# Mutating a nanobody against a SAM-dependent methyltransferase

The target is a SAM-dependent methyltransferase from Actinomycetes.

Target sequence: MDDDGPRGWGAPLHSAVLDVAAVGPGTRLLDLGCGTGRLARAAVDRGAAVTGVDLDADAVAQAAADVPGATFAVRHAQDPPPGPFDVVTAVQLLMHVADPVAVLRRAGRVGGVVVATVWGRDAECDLRVLQEALAARRPGRGPAVSEPARLRAMAERAGLAVERLDEVLVPFSYADEDELLQPLLATPVGRAAARRADPEGLRSTVLETLEPYRTGDGGYRLENLFRVLVARPA

Starting nanobody, numbered sequentially along the chain: EVQLVESGGGLVQPGGSLRLSCAASGYTISNYAMGWYRQAPGKGREFVAAIIWDGDTVYADSVKGRFTISRDNSKNTVYLQMNSLRAEDTAVYYCAALGLYIDFPYYWGQGTQVTVSS

Modelled complex:
């Protein structure tokens, strides 16, 4: 689940996850929502025995091709393979599942420690300026999993004892305005925004809004906070 | 607690119609973009339609003119009217709340099966 940013954006987040769980040689790791295997690759490079699962069959096939040192299967995160695992990871998964408490509960049944990441609050993520410019959401309430107290409560309801709830700042770096804008304008909300305003007017407004984030080399740097939950079966 | 519950799927003949519903609880749909996605066997999840919080709509090219997304804010429910159904529309259809992460919804429903077969 790393399609929401520039190429390679997830590496600092993946490093933080693997560090906090002390992943190394002999660690049995289950990667829930493994996508195309980017976290799994990093874990294998540290010597872990990695199993990854995802519902997206194409992503799983790509992960198996790219990470031959790990095992992958098409499987729902609420139905993990049997354990035991030392570490179960859920990187950028909980905001995409219908029942994050159930996912966390199942993770705790098969693993000794559960490490999950989610986006921070809107106010903690520079990406918010793009969401606001595109009118993707009425200003006000942010997502529940991004609130620290709500995330902690979900883990506790899942039968986990929260050990840590860390914050990681991850930069999203874009070489130029086209690398930033083209993916956003191709989305459902971006196409709707372009329909409401002429495309050049929308482009100018977005780029004006982004001016504080412009780098000296003509690119852009948006800093986004992520929460890293570490919890254990209680 | 946020829940999205889809209903209205079923078996239908080509050329037929179905209306899908997505009832939300713990979540005020009028504050967000809401969408429908679908997943055919062995394929990735694909975009079908979205309705923005202010009422504008967007459709995938494959469904334009045949599908209509709508909502009823008083019932906190999103609908997908599917007309002129084709075999290639066969999939599990998911309701989604679209948020900060434009291509990835914050919340998914459990899905409802639509099968278009003679």
């Amino acid at each position: 689940m790393d399609d929401d940013g520039p190429r390679g954006w997830g590496a600092p987040l993946h490093s933080a996850v693997l560090d906090v769980a002390a992943v190394g040689p002999g660690t049995r790791l289950l990667d829930l929502g493994c996508g195309t295997g980017r976290l799994a690759r990093a874990a294998v490079d540290r010597g872990a025995a990695v199993t990854g699962v995802d519902l997206d069959a194409d992503a799983v096939a790509q992960a198996a091709a790219d990470v031959p040192g790990a095992t992958f299967a098409v499987r729902h995160a609420q139905d993990p393979p049997p354990g035991p695992f030392d570490v179960v990871t859920a990187v950028q998964l909980l905001m995409h599942v219908a029942d994050p408490v159930a996912v966390l509960r199942r993770a705790g049944r098969v693993g000794g420690v559960v490490v999950a990441t989610v986006w921070g609050r809107d106010a903690e993520c520079d990406l918010r300026v793009l969401q606001e410019a595109l009118a993707a959401r009425r200003p006000g309430r942010g997502p529940a999993v991004s609130e620290p107290a709500r995330l902690r409560a979900m883990a506790e309801r899942a039968g986990l004892a929260v050990e840590r709830l860390d914050e990681v700042l991850v930069p999203f770096s874009y070489a130029d305005e086209d690398e930033l804008l083209q993916p956003l304008l191709a989305t459902p909300v971006g196409r709707a925004a372009a329909r409401r305003a002429d495309p050049e007017g929308l482009r100018s407004t977005v780029l004006e809004t982004l001016e504080p984030y412009r780098t000296g080399d003509g690119g852009y740097r948006l800093e986004n906070l992520f929460r890293v939950l570490v919890a254990r079966p209680a | 607690e946020v829940q999205l519950v889809e209903s209205g799927g079923g078996l239908v003949q080509p050329g037929g119609s179905l209306r899908l519903s997505c009832a939300a609880s713990g979540y005020t749909i009028s504050n967000y973009a809401m969408g429908w996605y679908r997943q055919a066997p062995g394929k990735g999840r694909e975009f079908v339609a979205a309705i923005i919080w202010d009422g504008d709509t967007v459709y995938a090219d494959s469904v334009k003119g045949r599908f209509t997304i709508s909502r009823d804010n008083s019932k906190n429910t999103v609908y997908l009217q599917m007309n002129s159904l084709r075999a290639e529309d066969t999939a599990v259809y998911y309701c989604a709340a679209l948020g900060l992460y434009i291509d990835f919804p914050y919340y998914w429903g459990q899905g409802t099966q639509v099968t278009v077969s003679s």

All structures and binding effects described here are predictions from a model, and none has been measured.

1. What does p.Val58Phe do, given that the binder's CDR2 Val58 rests against target Pro188, Arg191 and Ala192? It is predicted to weaken binding, so the starting nanobody remains the incumbent, the best design so far and the basis for the next. The model cannot place the mutant reliably. A phenyl ring may be too large for the space against this target helix.

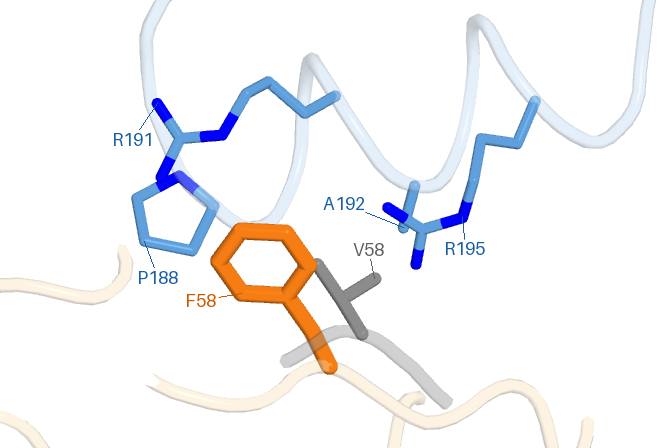
Close-up of p.Val58Phe, with the old side chain gray, the new one orange, and target Pro188, Arg191, Ala192 and Arg195 blue. Only one of the repeated predictions is pictured each time, with dashes for its possible hydrogen bonds; the text follows the consensus of the predictions, so the two can differ.

2. In CDR3, Phe104 lies against target His96, so what happens when p.Phe104Ala removes its ring? Predicted binding is about the same, and the incumbent stays. Ala104 only grazes His96, but the nanobody shifts, bringing its Asn31 against target Arg141 and its Leu100 against target Leu184. These contacts may offset the loss.

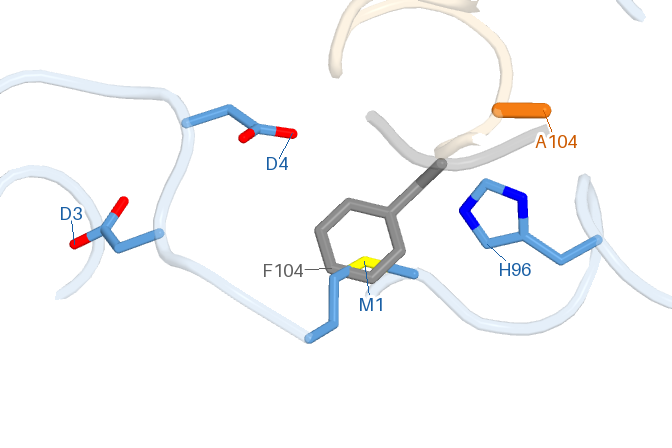
The mutation p.Phe104Ala beside target Asp3, Asp4 and His96.

3. How does p.Leu100Tyr fare, replacing a CDR3 leucine that touches target Gln131? The design is about as likely to bind, by the model, and is not kept. Tyr100 still touches Gln131 and adds a hydrogen bond to it through its own backbone. The ring apparently offers little beyond what leucine supplies.

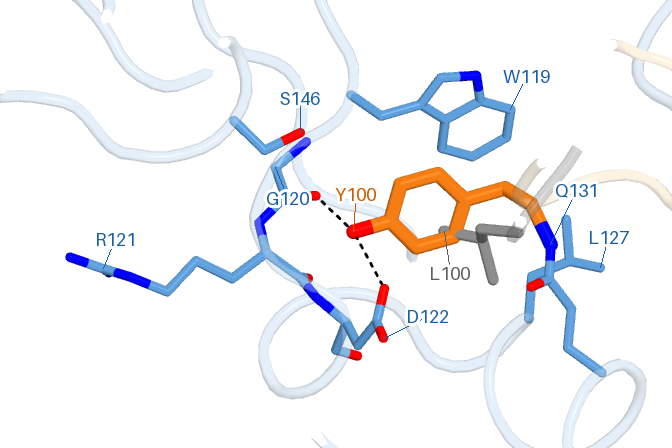
The mutation p.Leu100Tyr with target Trp119, Asp122, Leu127 and Gln131.

4. What follows from p.Tyr106Gln, where the CDR3 tyrosine leans on target Pro143? Predicted binding hardly changes, leaving the incumbent in place. In a shifted pose, the Gln106 backbone hydrogen-bonds to target His96, while binder Asn31, Leu100 and Tyr101 meet target Arg141, Ala136 and Leu184, respectively. One set of contacts seems to substitute for another.

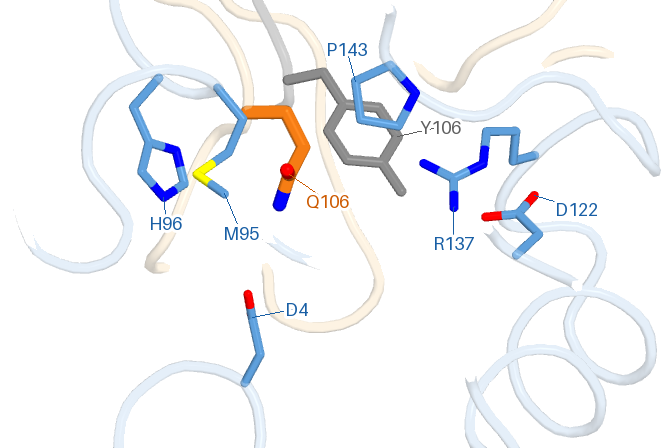
The mutation p.Tyr106Gln with target Met95, His96 and Pro143.

5. What if p.Tyr106Leu replaces that same ring on target Pro143 with a branched hydrocarbon? The model finds binding about equally likely, and the mutation is dropped. Leu106 has no lasting partner, but the nanobody moves so that its Ile102 meets target Trp119 and its Asp103 forms a salt bridge with target Arg137, perhaps in compensation.

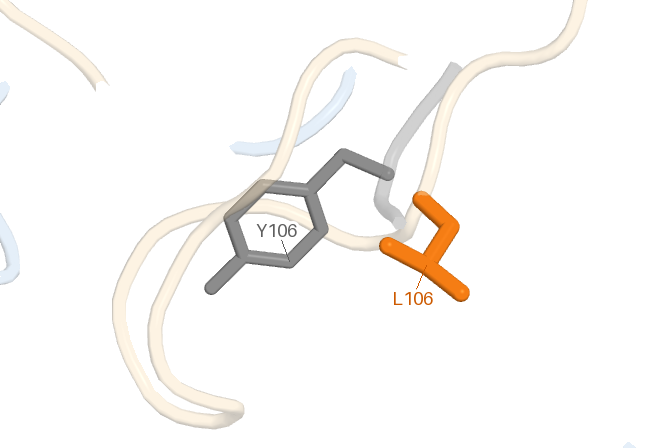
The mutation p.Tyr106Leu, with the old binder overlaid on the new pose and no target residue close enough to draw.

6. The backbone of CDR3 Pro105 hydrogen-bonds to target His96, so how does p.Pro105Tyr affect binding? It is predicted to make little difference, and the incumbent stands. Tyr105 finds no consistent contact. As the pose changes, binder Tyr106 leaves target Pro143 and binder Leu100 reaches target Leu130, suggesting that the loop has several comparable arrangements.

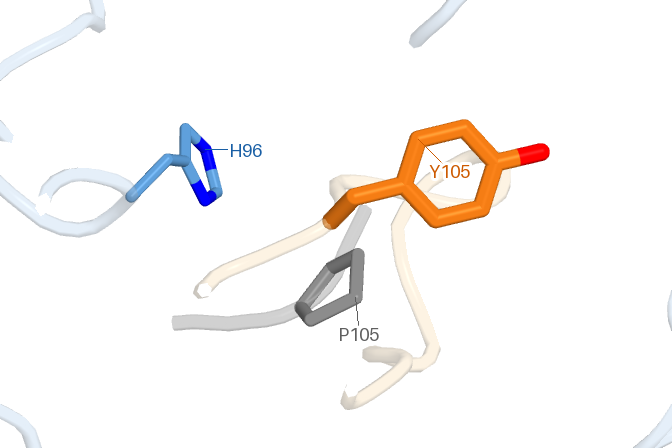
The mutation p.Pro105Tyr near target His96.

7. What comes of p.Leu100Arg, which puts a positive charge where the binder's leucine meets target Gln131? This design is less likely to bind, by the model, and is discarded. No dependable pose emerges to explain why. Since tyrosine is tolerated here, arginine's charge is a more plausible cause than size alone.

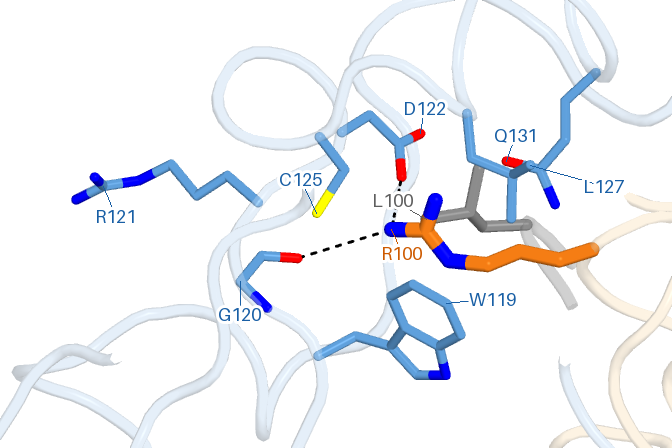
The mutation p.Leu100Arg with target Arg121, Asp122, Leu127 and Gln131.

8. How does p.Phe104Gln perform, exchanging the ring against target His96 for a polar amide? Predicted binding stays level, and the incumbent is unchanged. Gln104 lies against target Trp119. Binder Trp53 and Leu100 gain contacts with target Ala135 and Leu184, respectively, and binder Tyr106 hydrogen-bonds to target Gln131. Added contacts evidently need not improve a design.

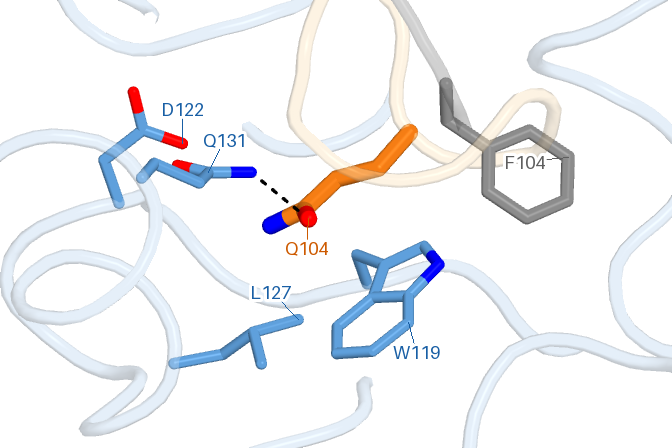
The mutation p.Phe104Gln near target Trp119 and Gln131, with the old binder overlaid on the new pose.

9. What does p.Val58Tyr do at the valine's site against target Pro188, Arg191 and Ala192? The model predicts weaker binding, so valine stays. The mutant has no reliable placement. Tyrosine resembles phenylalanine in bulk, and its hydroxyl probably cannot make up for a poor fit.

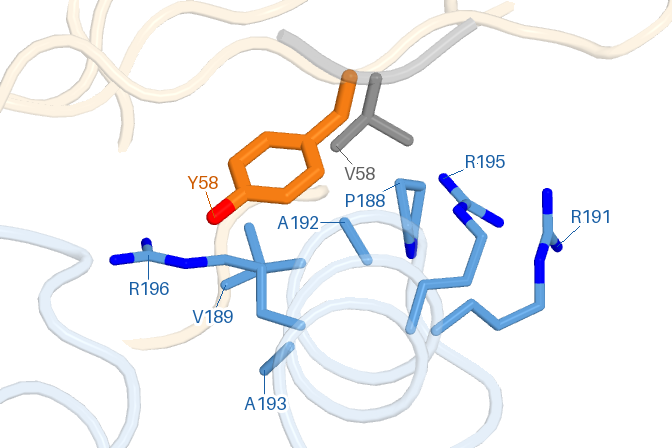
The mutation p.Val58Tyr with target Pro188, Arg191, Ala192 and Arg195.

10. How does the flexible, charged side chain of p.Val58Arg compare with valine on target Pro188, Arg191 and Ala192? Binding becomes less likely, by the model, and the incumbent holds. The pose is again uncertain. Repulsion from target Arg191 and Arg195 could contribute, but greater size is what all three replacements share.

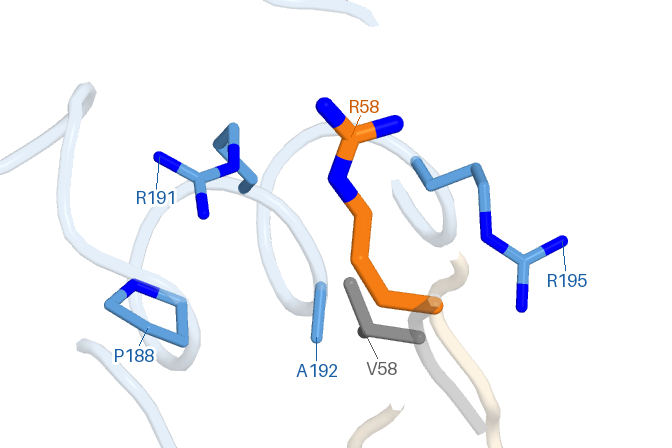
The mutation p.Val58Arg beside target Pro188, Arg191, Ala192 and Arg195.

11. In CDR1, Asn31 only brushes target Arg137 and Arg138, so what is the effect of p.Asn31Leu? It is predicted to weaken binding and is not carried forward. Without a trustworthy pose, contacts cannot explain the result. A polar residue may better suit these charged neighbours or the loop's own shape.

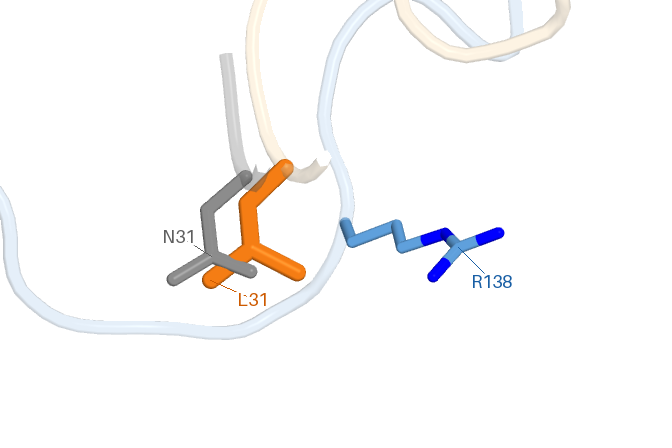
The mutation p.Asn31Leu near target Arg138.

12. What happens when p.Ile102Phe enlarges a CDR3 residue that has no stable target contact? Predicted binding is essentially unchanged, and isoleucine stays. Phe102 just reaches target Leu127 and Gln131, perhaps too lightly to matter. Elsewhere, binder Ile52 and Trp53 meet target Ala135, and the binder's Phe104 backbone hydrogen-bonds to target His96, without clear benefit.

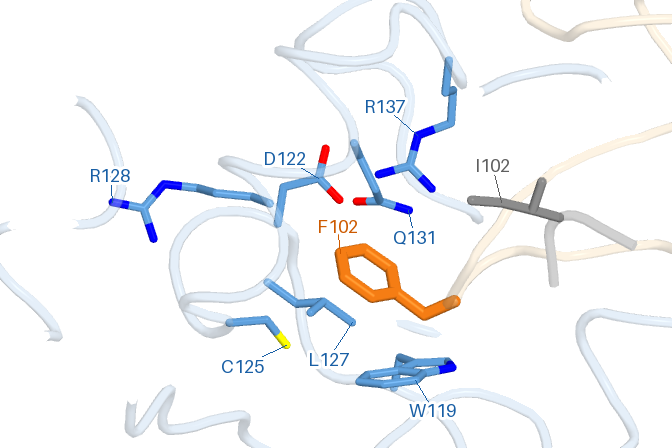
The mutation p.Ile102Phe near target Leu127 and Gln131, with the old binder overlaid on the new pose.

13. What does p.Phe104Tyr change by adding a hydroxyl to the ring against target His96? By the model, the design is about as likely to bind as the incumbent, which remains. Tyr104 touches target Asp4 and His96, with a backbone hydrogen bond to the latter. Alanine, glutamine and tyrosine all fare like phenylalanine, so this position appears permissive.

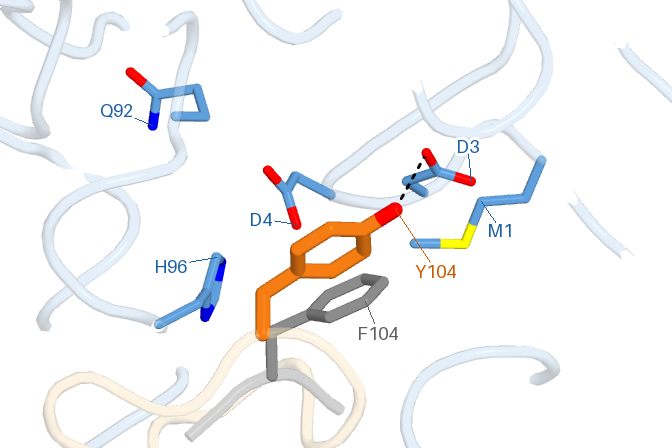
The mutation p.Phe104Tyr with target Asp4, Gln92 and His96.

14. How does p.Tyr106His fare, substituting a smaller ring for the one on target Pro143? Little change in binding is predicted, and the mutation is set aside. His106 skims target Thr187 and Pro188 in an altered pose. Binder Glu1 and Gln3 meet target Leu55, and binder Tyr37 meets Pro188. These framework contacts may compensate as binder Val58 parts from target Pro188 and Arg191.

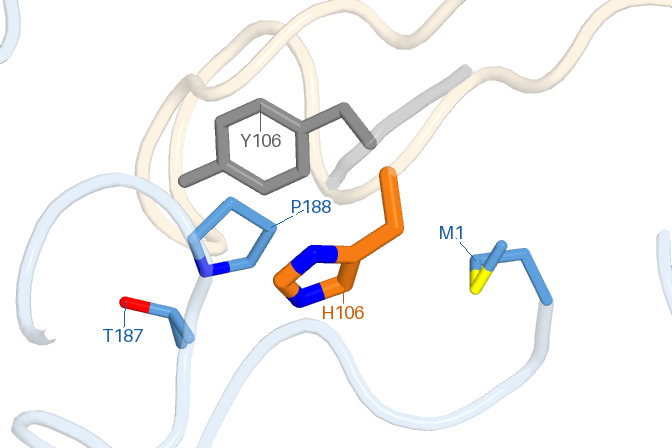
The mutation p.Tyr106His near target Thr187 and Pro188, with the old binder overlaid on the new pose.

15. CDR2 Asp54 forms a salt bridge with target Arg196, so what does p.Asp54Trp do? It is predicted to strengthen binding greatly, and this design becomes the incumbent. Trp54 lies against target Ala192, Ala193 and Arg196. Binder Asp56 also loses its salt bridge to Arg196, while binder Tyr107 gains a hydrogen bond to the backbone of target Gly142. The small alanines probably leave room for a broad ring, whose buried surface may outweigh salt bridges that compete with water.

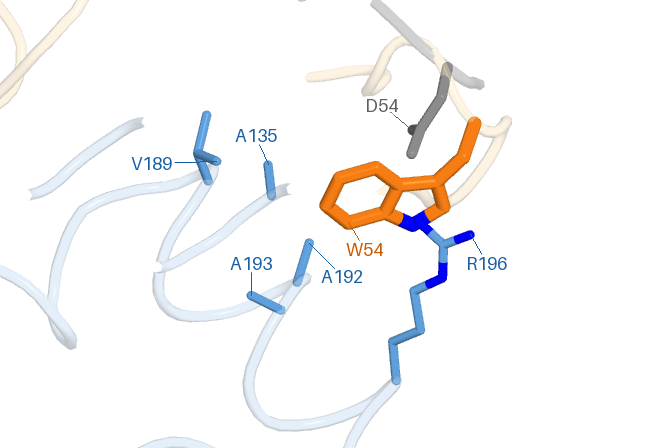
The mutation p.Asp54Trp with target Ala135, Val189, Ala192, Ala193 and Arg196.

16. With Trp54 in place, what comes of p.Asp103Phe, at a CDR3 aspartate lacking a regular target partner? The design is more likely to bind, by the model, and replaces the incumbent. Phe103 settles against target Asp4 and Leu127. The likely gain is nonpolar contact with the leucine, and removing a negative charge near Asp4 may also help.

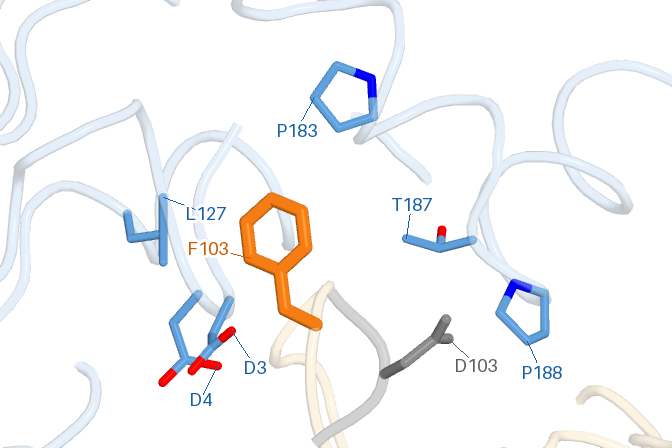
The mutation p.Asp103Phe with target Asp4, Leu127, Pro183 and Thr187.

The best design overall is p.Asp54Trp + p.Asp103Phe. By the model, it is far more likely to bind than the starting nanobody, although confidence in its interface is only moderate.

Final sequence: EVQLVESGGGLVQPGGSLRLSCAASGYTISNYAMGWYRQAPGKGREFVAAIIWWGDTVYADSVKGRFTISRDNSKNTVYLQMNSLRAEDTAVYYCAALGLYIFFPYYWGQGTQVTVSS

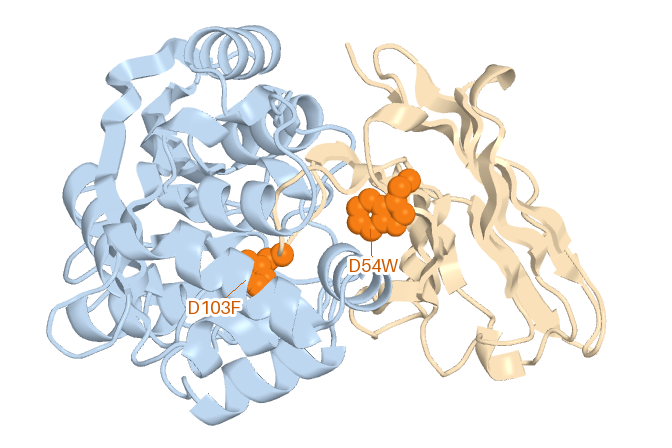
The whole final complex, with the target pale blue, the binder pale orange and the side chains that differ from the start as orange spheres.

Against this target, the predictions favor aromatic side chains at two binder positions: tryptophan at 54, covering target Ala135, Ala192, Ala193 and Arg196, and phenylalanine at 103, reaching target Asp4 and Leu127. No other replacement is tried at either site. They also favor keeping the compact Val58 against target Pro188, Arg191 and Ala192.

In the final model, CDR3 supplies much of the remaining interface. Its residues 100 to 102 gather around target Gln131, its Phe104 meets target Met95, His96 and Trp119, and its Tyr106 lies along target Arg141 to Pro143. In the starting nanobody, position 100 accepts uncharged leucine or tyrosine, and positions 102 and 104 to 106 tolerate the replacements tried without gain, often with a change of pose. The predictions argue against bulky residues at 58, arginine at 100 and leucine in place of polar Asn31. Nor do they favor preserving the salt bridges to target Arg196 when tryptophan can cover that part of the helix.